Editing a minibinder against MbtK

Our target is the bacterial lysine N-acyltransferase MbtK.

Target sequence: MNDRITFQKADYARDVSLVYRWMQEEHVIPFWHLNMPFAKFEDHFHKAITDPHQTLYIGSIDGVPMSYWESYWVKGDVIEHHYDNEPFDQGIHLLIGEKEYLGKGLALPLLKAMVCMQFAEPNTKKVIAEPDIRNKKMIHVFEKCGFRPIKPVNLPDKTGLLMFCERERFFEKGKKDELYKESH

Starting binder, 63 residues: MTKEEIIKQAISYAKNYLRNQKLNGVEVSKESIDKFIEGFSSFLGNDEEIAEEVRKELEKLYQ

Backbone model:
């Protein structure tokens, strides 16, 4: 699976129309709230790409763009004020934009690959997430990746469920998952 | 996991990491490999022999 997945940094000119189209999708709107006029989205996306506290990616499977990712430093994000964080804590937001990729178990291998990439920073002890607390499917995917629920948090646009994925837990779960595959 | 299985899985993760680095305009270098190995030290069991074997395999890939 890893050999089929790529994460390319978002490029404003290349990606603004694609990501805008995803923000208009009914499965995205309830959790992202970016279904706005295109000119307003252009300003939002430009600001998001140029913000130094985060790096945005387009995720692809077999060269087909299908997901949007925000990898961010907790220092400098609104979540910073909601828990006792460490200097190199990172967070992750994601959506699967293309409907044909929904419900096929693809979110988990994509998330594992992204979190693995975030842990290439040796000082990062954990990656956090704060999915909308109503988004039970994504919460389940985060749990399968090694995230644990911590507490609800009130954010400007949602009630999120703060979840932690600690480095050691992520890698121990990865080893257990590989042993299971080899025995079956 | 055996040492061989740990090395194989680490190479799989590293290939993805290094491919993404190249895709994103970062020249794959010995520094890239060193950073990956440091970040994955606990997955490698903090075993310097395993880390060196992974490093040697990855160096073959970046030419």
């Amino acid at each position: 699976m890893n050999d089929r997945i790529t994460f390319q940094k978002a490029d404003y000119a290349r990606d603004v129309s694609l990501v805008y189209r995803w923000m208009q999708e009914e499965h995205v709107i309830p959790f992202w709230h970016l279904n706005m006029p295109f000119a307003k989205f252009e300003d939002h996306f430009h600001k998001a790409i140029t913000d130094p506290h985060q790096t945005l990616y387009i995720g692809s499977i077999d060269g087909v763009p299908m997901s949007y990712w925000e990898s961010y430093w907790v220092k400098g994000d609104v979540i910073e004020h909601h828990y006792d964080n460490e200097p190199f804590d990172q967070g992750i937001h994601l959506l699967i934009g293309e409907k044909e990729y929904l419900g096929k178990g693809l979110a988990l291998p994509l998330l594992k690959a992204m979190v693995c990439m975030q842990f290439a920073e040796p000082n990062t002890k954990k990656v956090i997430a704060e999915p909308d607390i109503r988004n039970k499917k994504m919460i389940h995917v985060f749990e399968k990746c090694g995230f644990r629920p911590i507490k609800p948090v009130n954010l400007p646009d949602k009630t999120g469920l703060l979840m932690f994925c600690e480095r050691e837990r992520f890698f121990e779960k990865g080893k257990k998952d590989e042993l299971y595959k080899e025995s079956h | 996991m055996t040492k061989e299985e740990i090395i194989k899985q680490a190479i799989s993760y590293a290939k993805n990491y290094l491919r993404n680095q190249k895709l994103n305009g970062v020249e794959v270098s010995k520094e890239s490999i060193d950073k990956f190995i440091e970040g994955f030290s606990s997955f490698l069991g903090n075993d310097e022999e395993i880390a060196e074997e992974v490093r040697k395999e990855l160096e073959k890939l970046y030419q």

Every structure and every change in binding we discuss is computed, and none is measured.

Candidate 1. The N20D variant's predicted affinity sinks far below the baseline, which for now is the starting design. N20, on the binder's first helix, hydrogen-bonds to the backbone of target F7 and lies against F7 and M117. With aspartate, the binder cannot be placed reliably. The likely trouble is that we give up a hydrogen-bond donor and push a charge into greasy surroundings. We keep the baseline.

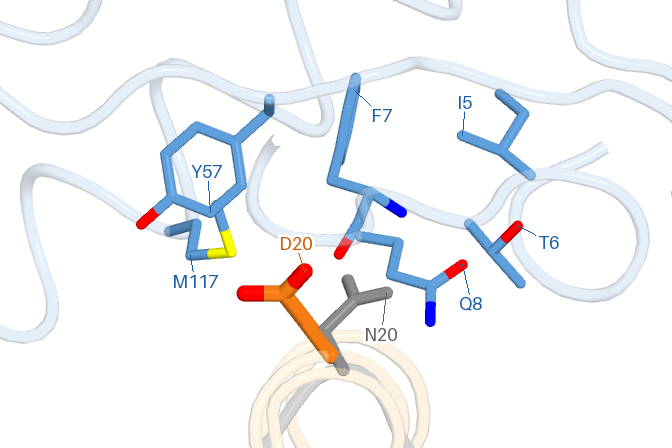
N20D laid onto the earlier design's pose near target F7, Y57 and M117, with the old side chain gray, the new one orange and the target's residues blue. The close-ups each come from a single predicted structure, whose polar contacts are dashed; the text follows the consensus of the predictions, so the two can differ.

Candidate 2. If we introduce N16F, what we see in the prediction is tighter binding. N16, also on the first helix, hydrogen-bonds to the backbone of target N2 and I5. Phenylalanine instead nestles among target M1, I5, F7, A113 and M117, so filling a hydrophobic pocket seems worth more than those bonds. The neighbours adjust too: binder S12 and Y13 engage target M1 and binder F40 reaches target A120, while binder R19 loses its bond to target N2 and binder N20 eases off the F7 ring. N16F goes into the baseline.

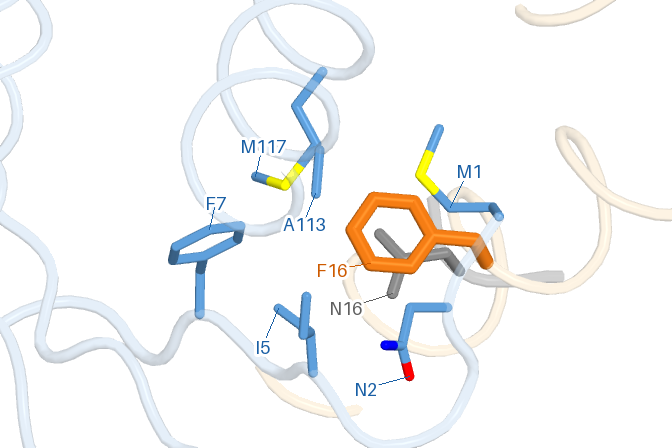
N16F with target M1, N2, I5, F7, A113 and M117.

Candidate 3. The change is Q9H, and the predicted hold on the target is neither tighter nor looser. Q9, on the first helix, only grazes target M1 and E178. Histidine rests against E178 and hydrogen-bonds to target E182, and binder F16 and R19 pick up target N2. But binder S12, Y13 and F16 all let go of target M1, so the gains and losses may simply cancel. We stay with glutamine.

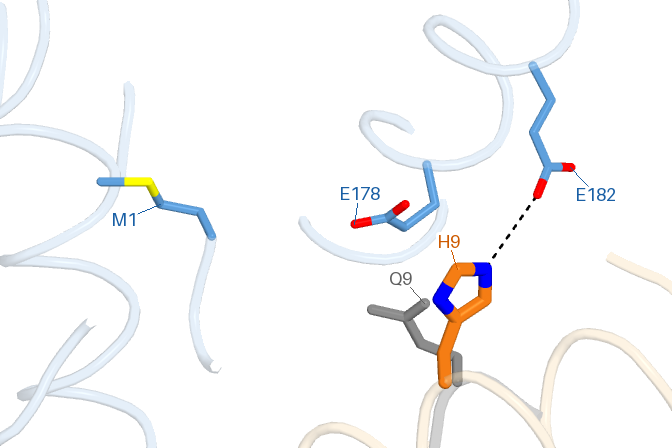
Q9H with target M1, E178 and E182.

Candidate 4. According to the prediction, L23M makes the binder worse at holding the target. This first-helix position lies against strand residues T6 and Q8 of the target, whether it carries leucine or methionine. The contacts therefore don't explain the loss, although the more flexible methionine may cost more to hold still. Leucine stays.

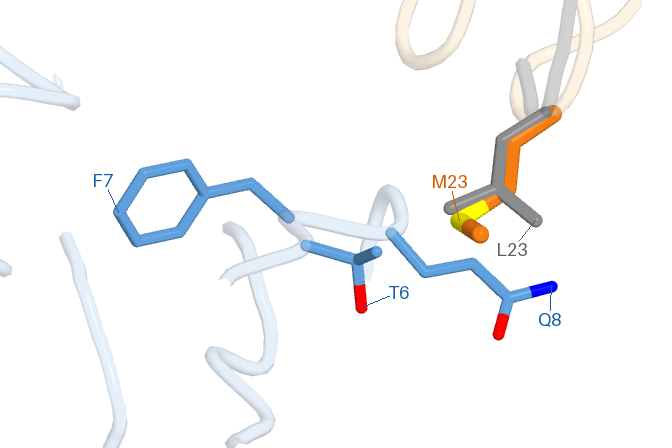
L23M with target T6, F7 and Q8.

Candidate 5. The S42N variant, set against the baseline, is a weaker binder in the model. S42, on the second helix, sits at the fringe of target R167, E168, F171 and K175, with only faint contact. Asparagine leans on R167 alone. Perhaps the larger polar group fits awkwardly here, with no hydrogen bond to compensate, and we leave it behind.

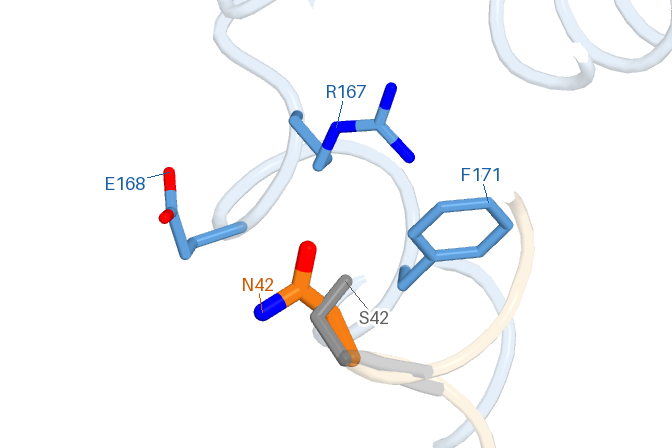
S42N with target R167, E168 and F171.

Candidate 6. Consider N20F. Relative to the baseline, the predicted affinity is raised. We lose the asparagine's hydrogen bond to the backbone of target F7, but the ring settles against target F7, Y57 and M117. Binder Y13 also gains target F171, and binder Y17 gains M117. Put this beside the aspartate result, and we can infer that the site favors a nonpolar surface and resists a negative charge. The baseline becomes N16F+N20F.

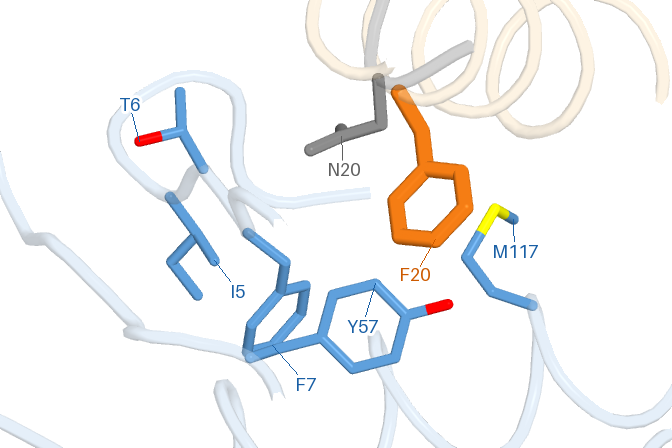
N20F with target F7, Y57 and M117.

Candidate 7. The S29T variant's affinity probably falls below the baseline. Position 29 is in the loop between the binder's helices, and neither serine nor threonine keeps any lasting contact with the target. The interface gives us no explanation. A branched side chain might disturb the turn into the second helix, but that is a guess. We retain serine.

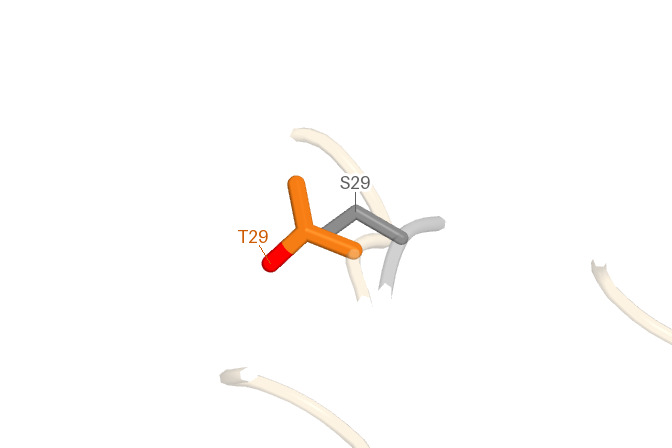
S29T, with no target residue near enough to be drawn.

Candidate 8. If we introduce E38V, we can expect tighter binding. E38, on the second helix, hardly reaches P122 in a target loop, whereas valine sits against it. A proline ring offers a small nonpolar surface and nothing for a carboxylate to pair with, so a compact hydrophobic side chain is plausibly the better partner. We carry this forward, and the baseline is N16F+N20F+E38V.

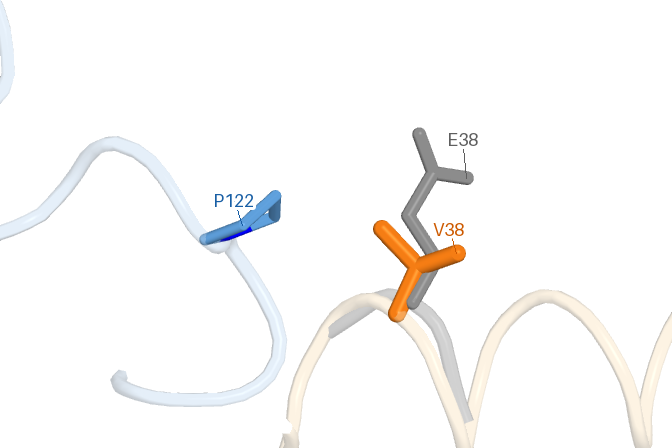
E38V with target P122.

Candidate 9. Now the change is F40E, and the computed hold on the target is much looser. F40, on the second helix, covers target C116, A120 and F171, a nonpolar patch formed by two helices. With glutamate, the prediction finds no convincing arrangement of the complex. We have presumably removed an anchor and asked a charge to shed its water in the same spot. The phenylalanine stays.

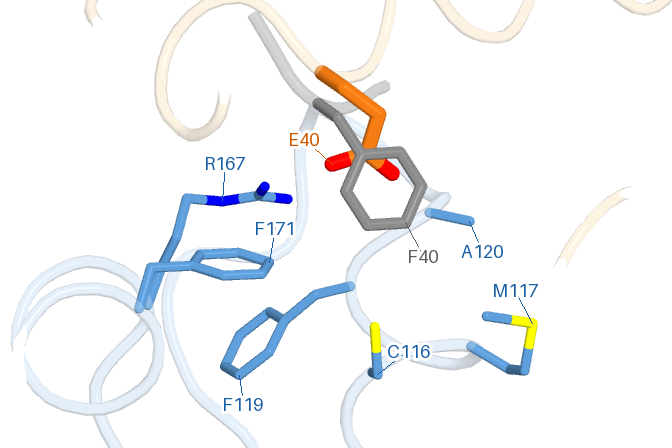
F40E laid onto the earlier design's pose near target C116, A120 and F171.

Candidate 10. The prediction says that F43D makes the binder far worse at holding the target. One turn along from F40, F43 lies against target F171 and K175, and its backbone hydrogen-bonds to K175. You might think aspartate could pair with that lysine, but no dependable bound structure emerges. The ring's contact with F171 and with the lysine's hydrocarbon stem seems to be what matters, so we keep it.

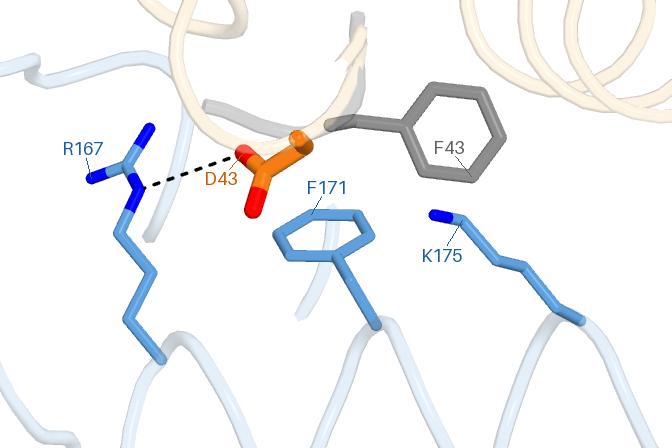
F43D with target R167, F171 and K175.

Candidate 11. Set against the baseline, the N24E variant is predicted to be a much weaker binder. N24, at the end of the first helix, hydrogen-bonds to the backbone of target F7 and K9 and rests against K9. With glutamate, the binder's placement becomes uncertain. An asparagine amide can both donate and accept hydrogen bonds along a strand edge, whereas glutamate is longer and can only accept, which probably spoils the match. The baseline stands.

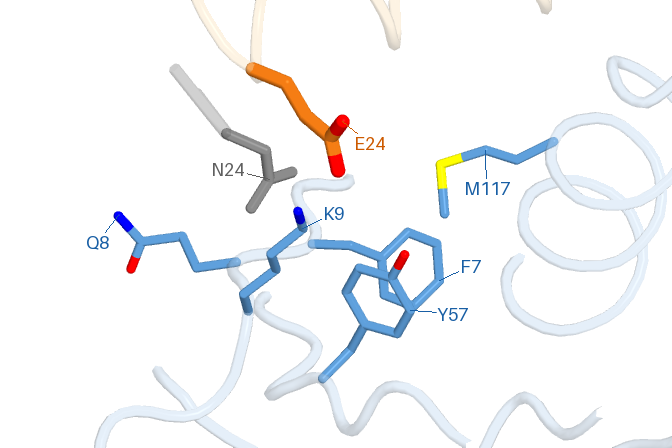
N24E with target F7, Q8 and K9.

Candidate 12. Consider N24F, at the same position. The computed affinity is sharply lowered, and again we get no trustworthy model of the complex. Phenylalanine cannot replace the amide's bonds to the backbone of target F7 and K9, and its bulk may crowd the strand. So the substitution that pays off at positions 16 and 20 does not transfer. Both results here suggest a need for asparagine's particular size and bonding pattern, and N24 remains.

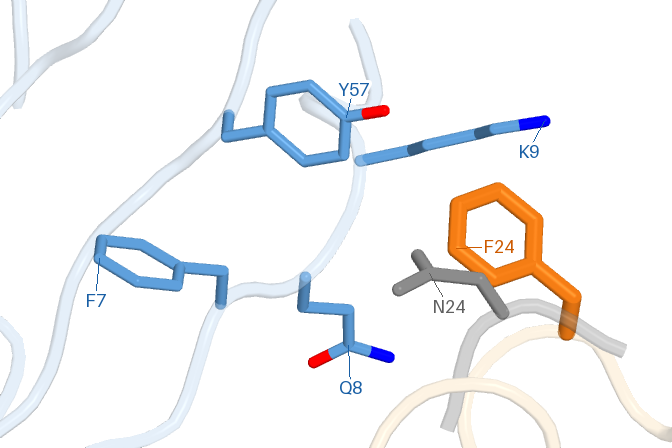
N24F laid onto the earlier design's pose near target F7, Q8, K9 and Y57.

Candidate 13. The F16G variant's affinity probably drops well below the baseline. We strip out the ring that sits among target M1, I5, F7, A113 and M117, and the binder no longer docks with any certainty. Glycine offers neither phenylalanine's bulk nor the original asparagine's hydrogen bonds, and it may loosen the first helix as well. We hold on to F16.

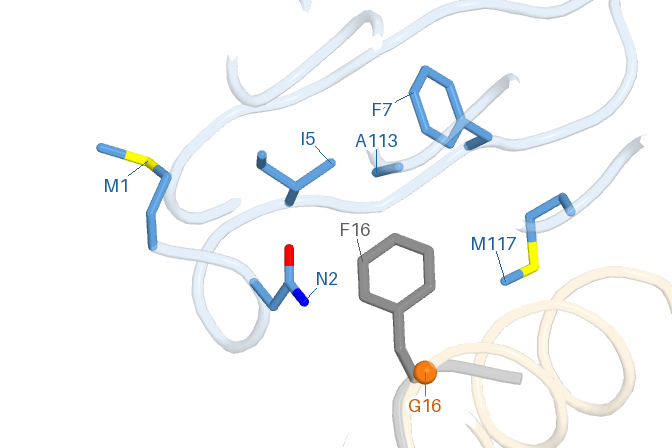
F16G with target M1, I5, F7, A113 and M117.

Candidate 14. If we introduce S12G, predicted binding holds steady. S12, a turn before F16, hydrogen-bonds to the backbone of target M1, while glycine only brushes that residue. This bond to the very end of the target chain apparently contributes little, and we also see that this helix can take a glycine in some places. With nothing gained, the baseline keeps serine.

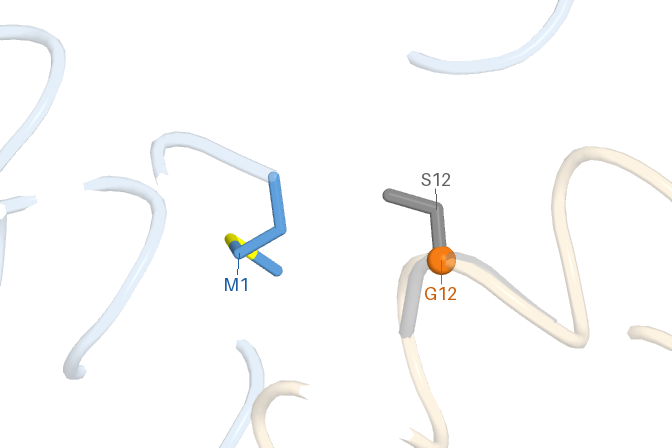
S12G with target M1.

Candidate 15. Our next change is F16Y, and the modelled hold on the target is far looser. Tyrosine still meets target M1, A113 and M117, and it forms a hydrogen bond to the backbone of target I5. But it loses phenylalanine's close fit against I5 and F7. The added hydroxyl seems to shift the ring in a pocket with little room to spare, and the new bond does not make up for it. F16 stays.

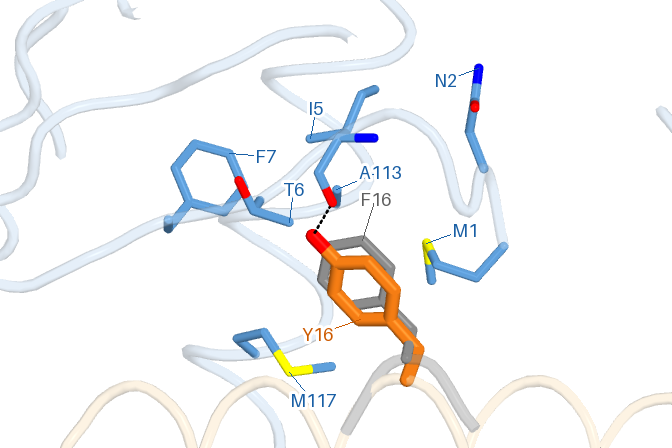
F16Y with target M1, I5, F7, A113 and M117.

Candidate 16. According to the model, G39I leaves the binder worse at holding the target. The backbone of G39, on the second helix, hydrogen-bonds to target R167. Isoleucine loses that bond and presses against target A120, which binder F40 no longer reaches, while binder R19 gains contact with target T6. We can infer that glycine lets the helix approach closely and that bulk here competes with F40. We keep glycine.

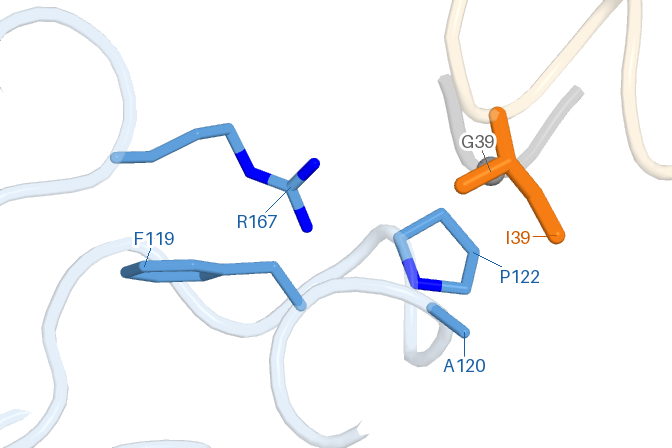
G39I with target F119, A120, P122 and R167.

Candidate 17. The K8R variant and the baseline are predicted to be equivalent binders. Lysine and arginine at this first-helix position both just skim target E182, and binder Y13 loses contact with target C116 without evident cost. Swapping one positive side chain for another at the rim seems to matter little, so lysine stays.

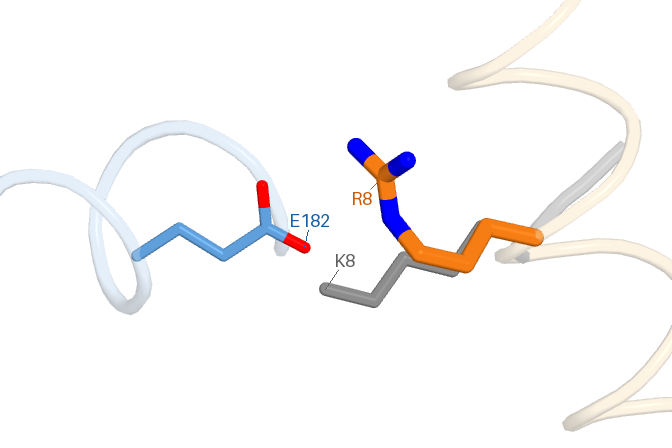
K8R with target E182.

Candidate 18. Consider S42G. The predicted affinity is neither raised nor lowered relative to the baseline. Serine makes only glancing contact with target R167 and F171, and glycine makes none that persists. Since asparagine hurts here, our reading is that the side chain contributes little but can get in the way when larger. The baseline is unchanged.

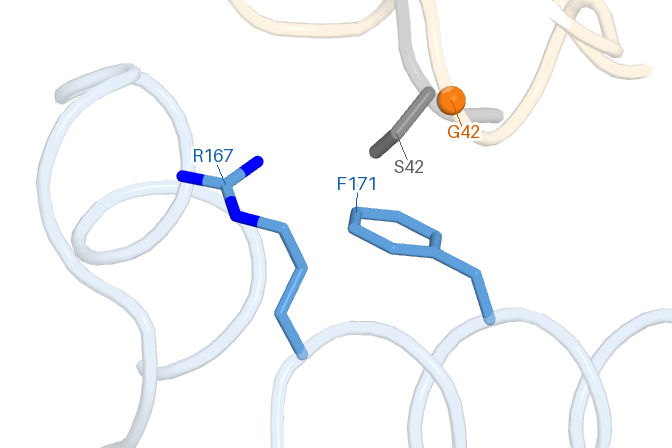
S42G with target R167 and F171.

The best design overall is therefore N16F+N20F+E38V. It is predicted to bind far better than the starting design, and its interface is modelled with confidence.

Final binder: MTKEEIIKQAISYAKFYLRFQKLNGVEVSKESIDKFIVGFSSFLGNDEEIAEEVRKELEKLYQ

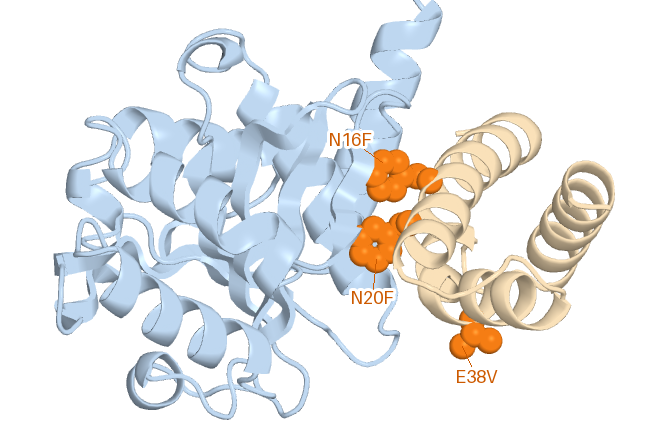
The whole final complex, with the target pale blue, the binder pale orange and the side chains that differ from the start as orange spheres.

So what does MbtK want from a binder? The predictions favor aromatic anchors on both helices. On the first, binder F16 fills the pocket of target M1, I5, F7, A113 and M117, and binder F20 covers target F7, Y57 and M117. On the second, binder F40 and F43 share target F171, with F40 extending to C116 and A120 and F43 to K175. Beside them, a small hydrophobic residue, binder V38, suits target P122.

The predictions also favor keeping binder N24 for its bonds to the backbone of target F7 and K9, and binder G39 for its close approach to target R167. They prefer leucine to methionine at binder position 23 and serine to threonine at 29, for reasons the contacts leave open. Binder positions 8, 9 and 12 tolerate the edits we see here, and position 42 does best when small.

What they tell us to avoid is an acidic side chain at binder position 20, 24, 40 or 43, a ring at 24, added bulk at 39 or 42, and either an empty pocket or an extra hydroxyl at 16.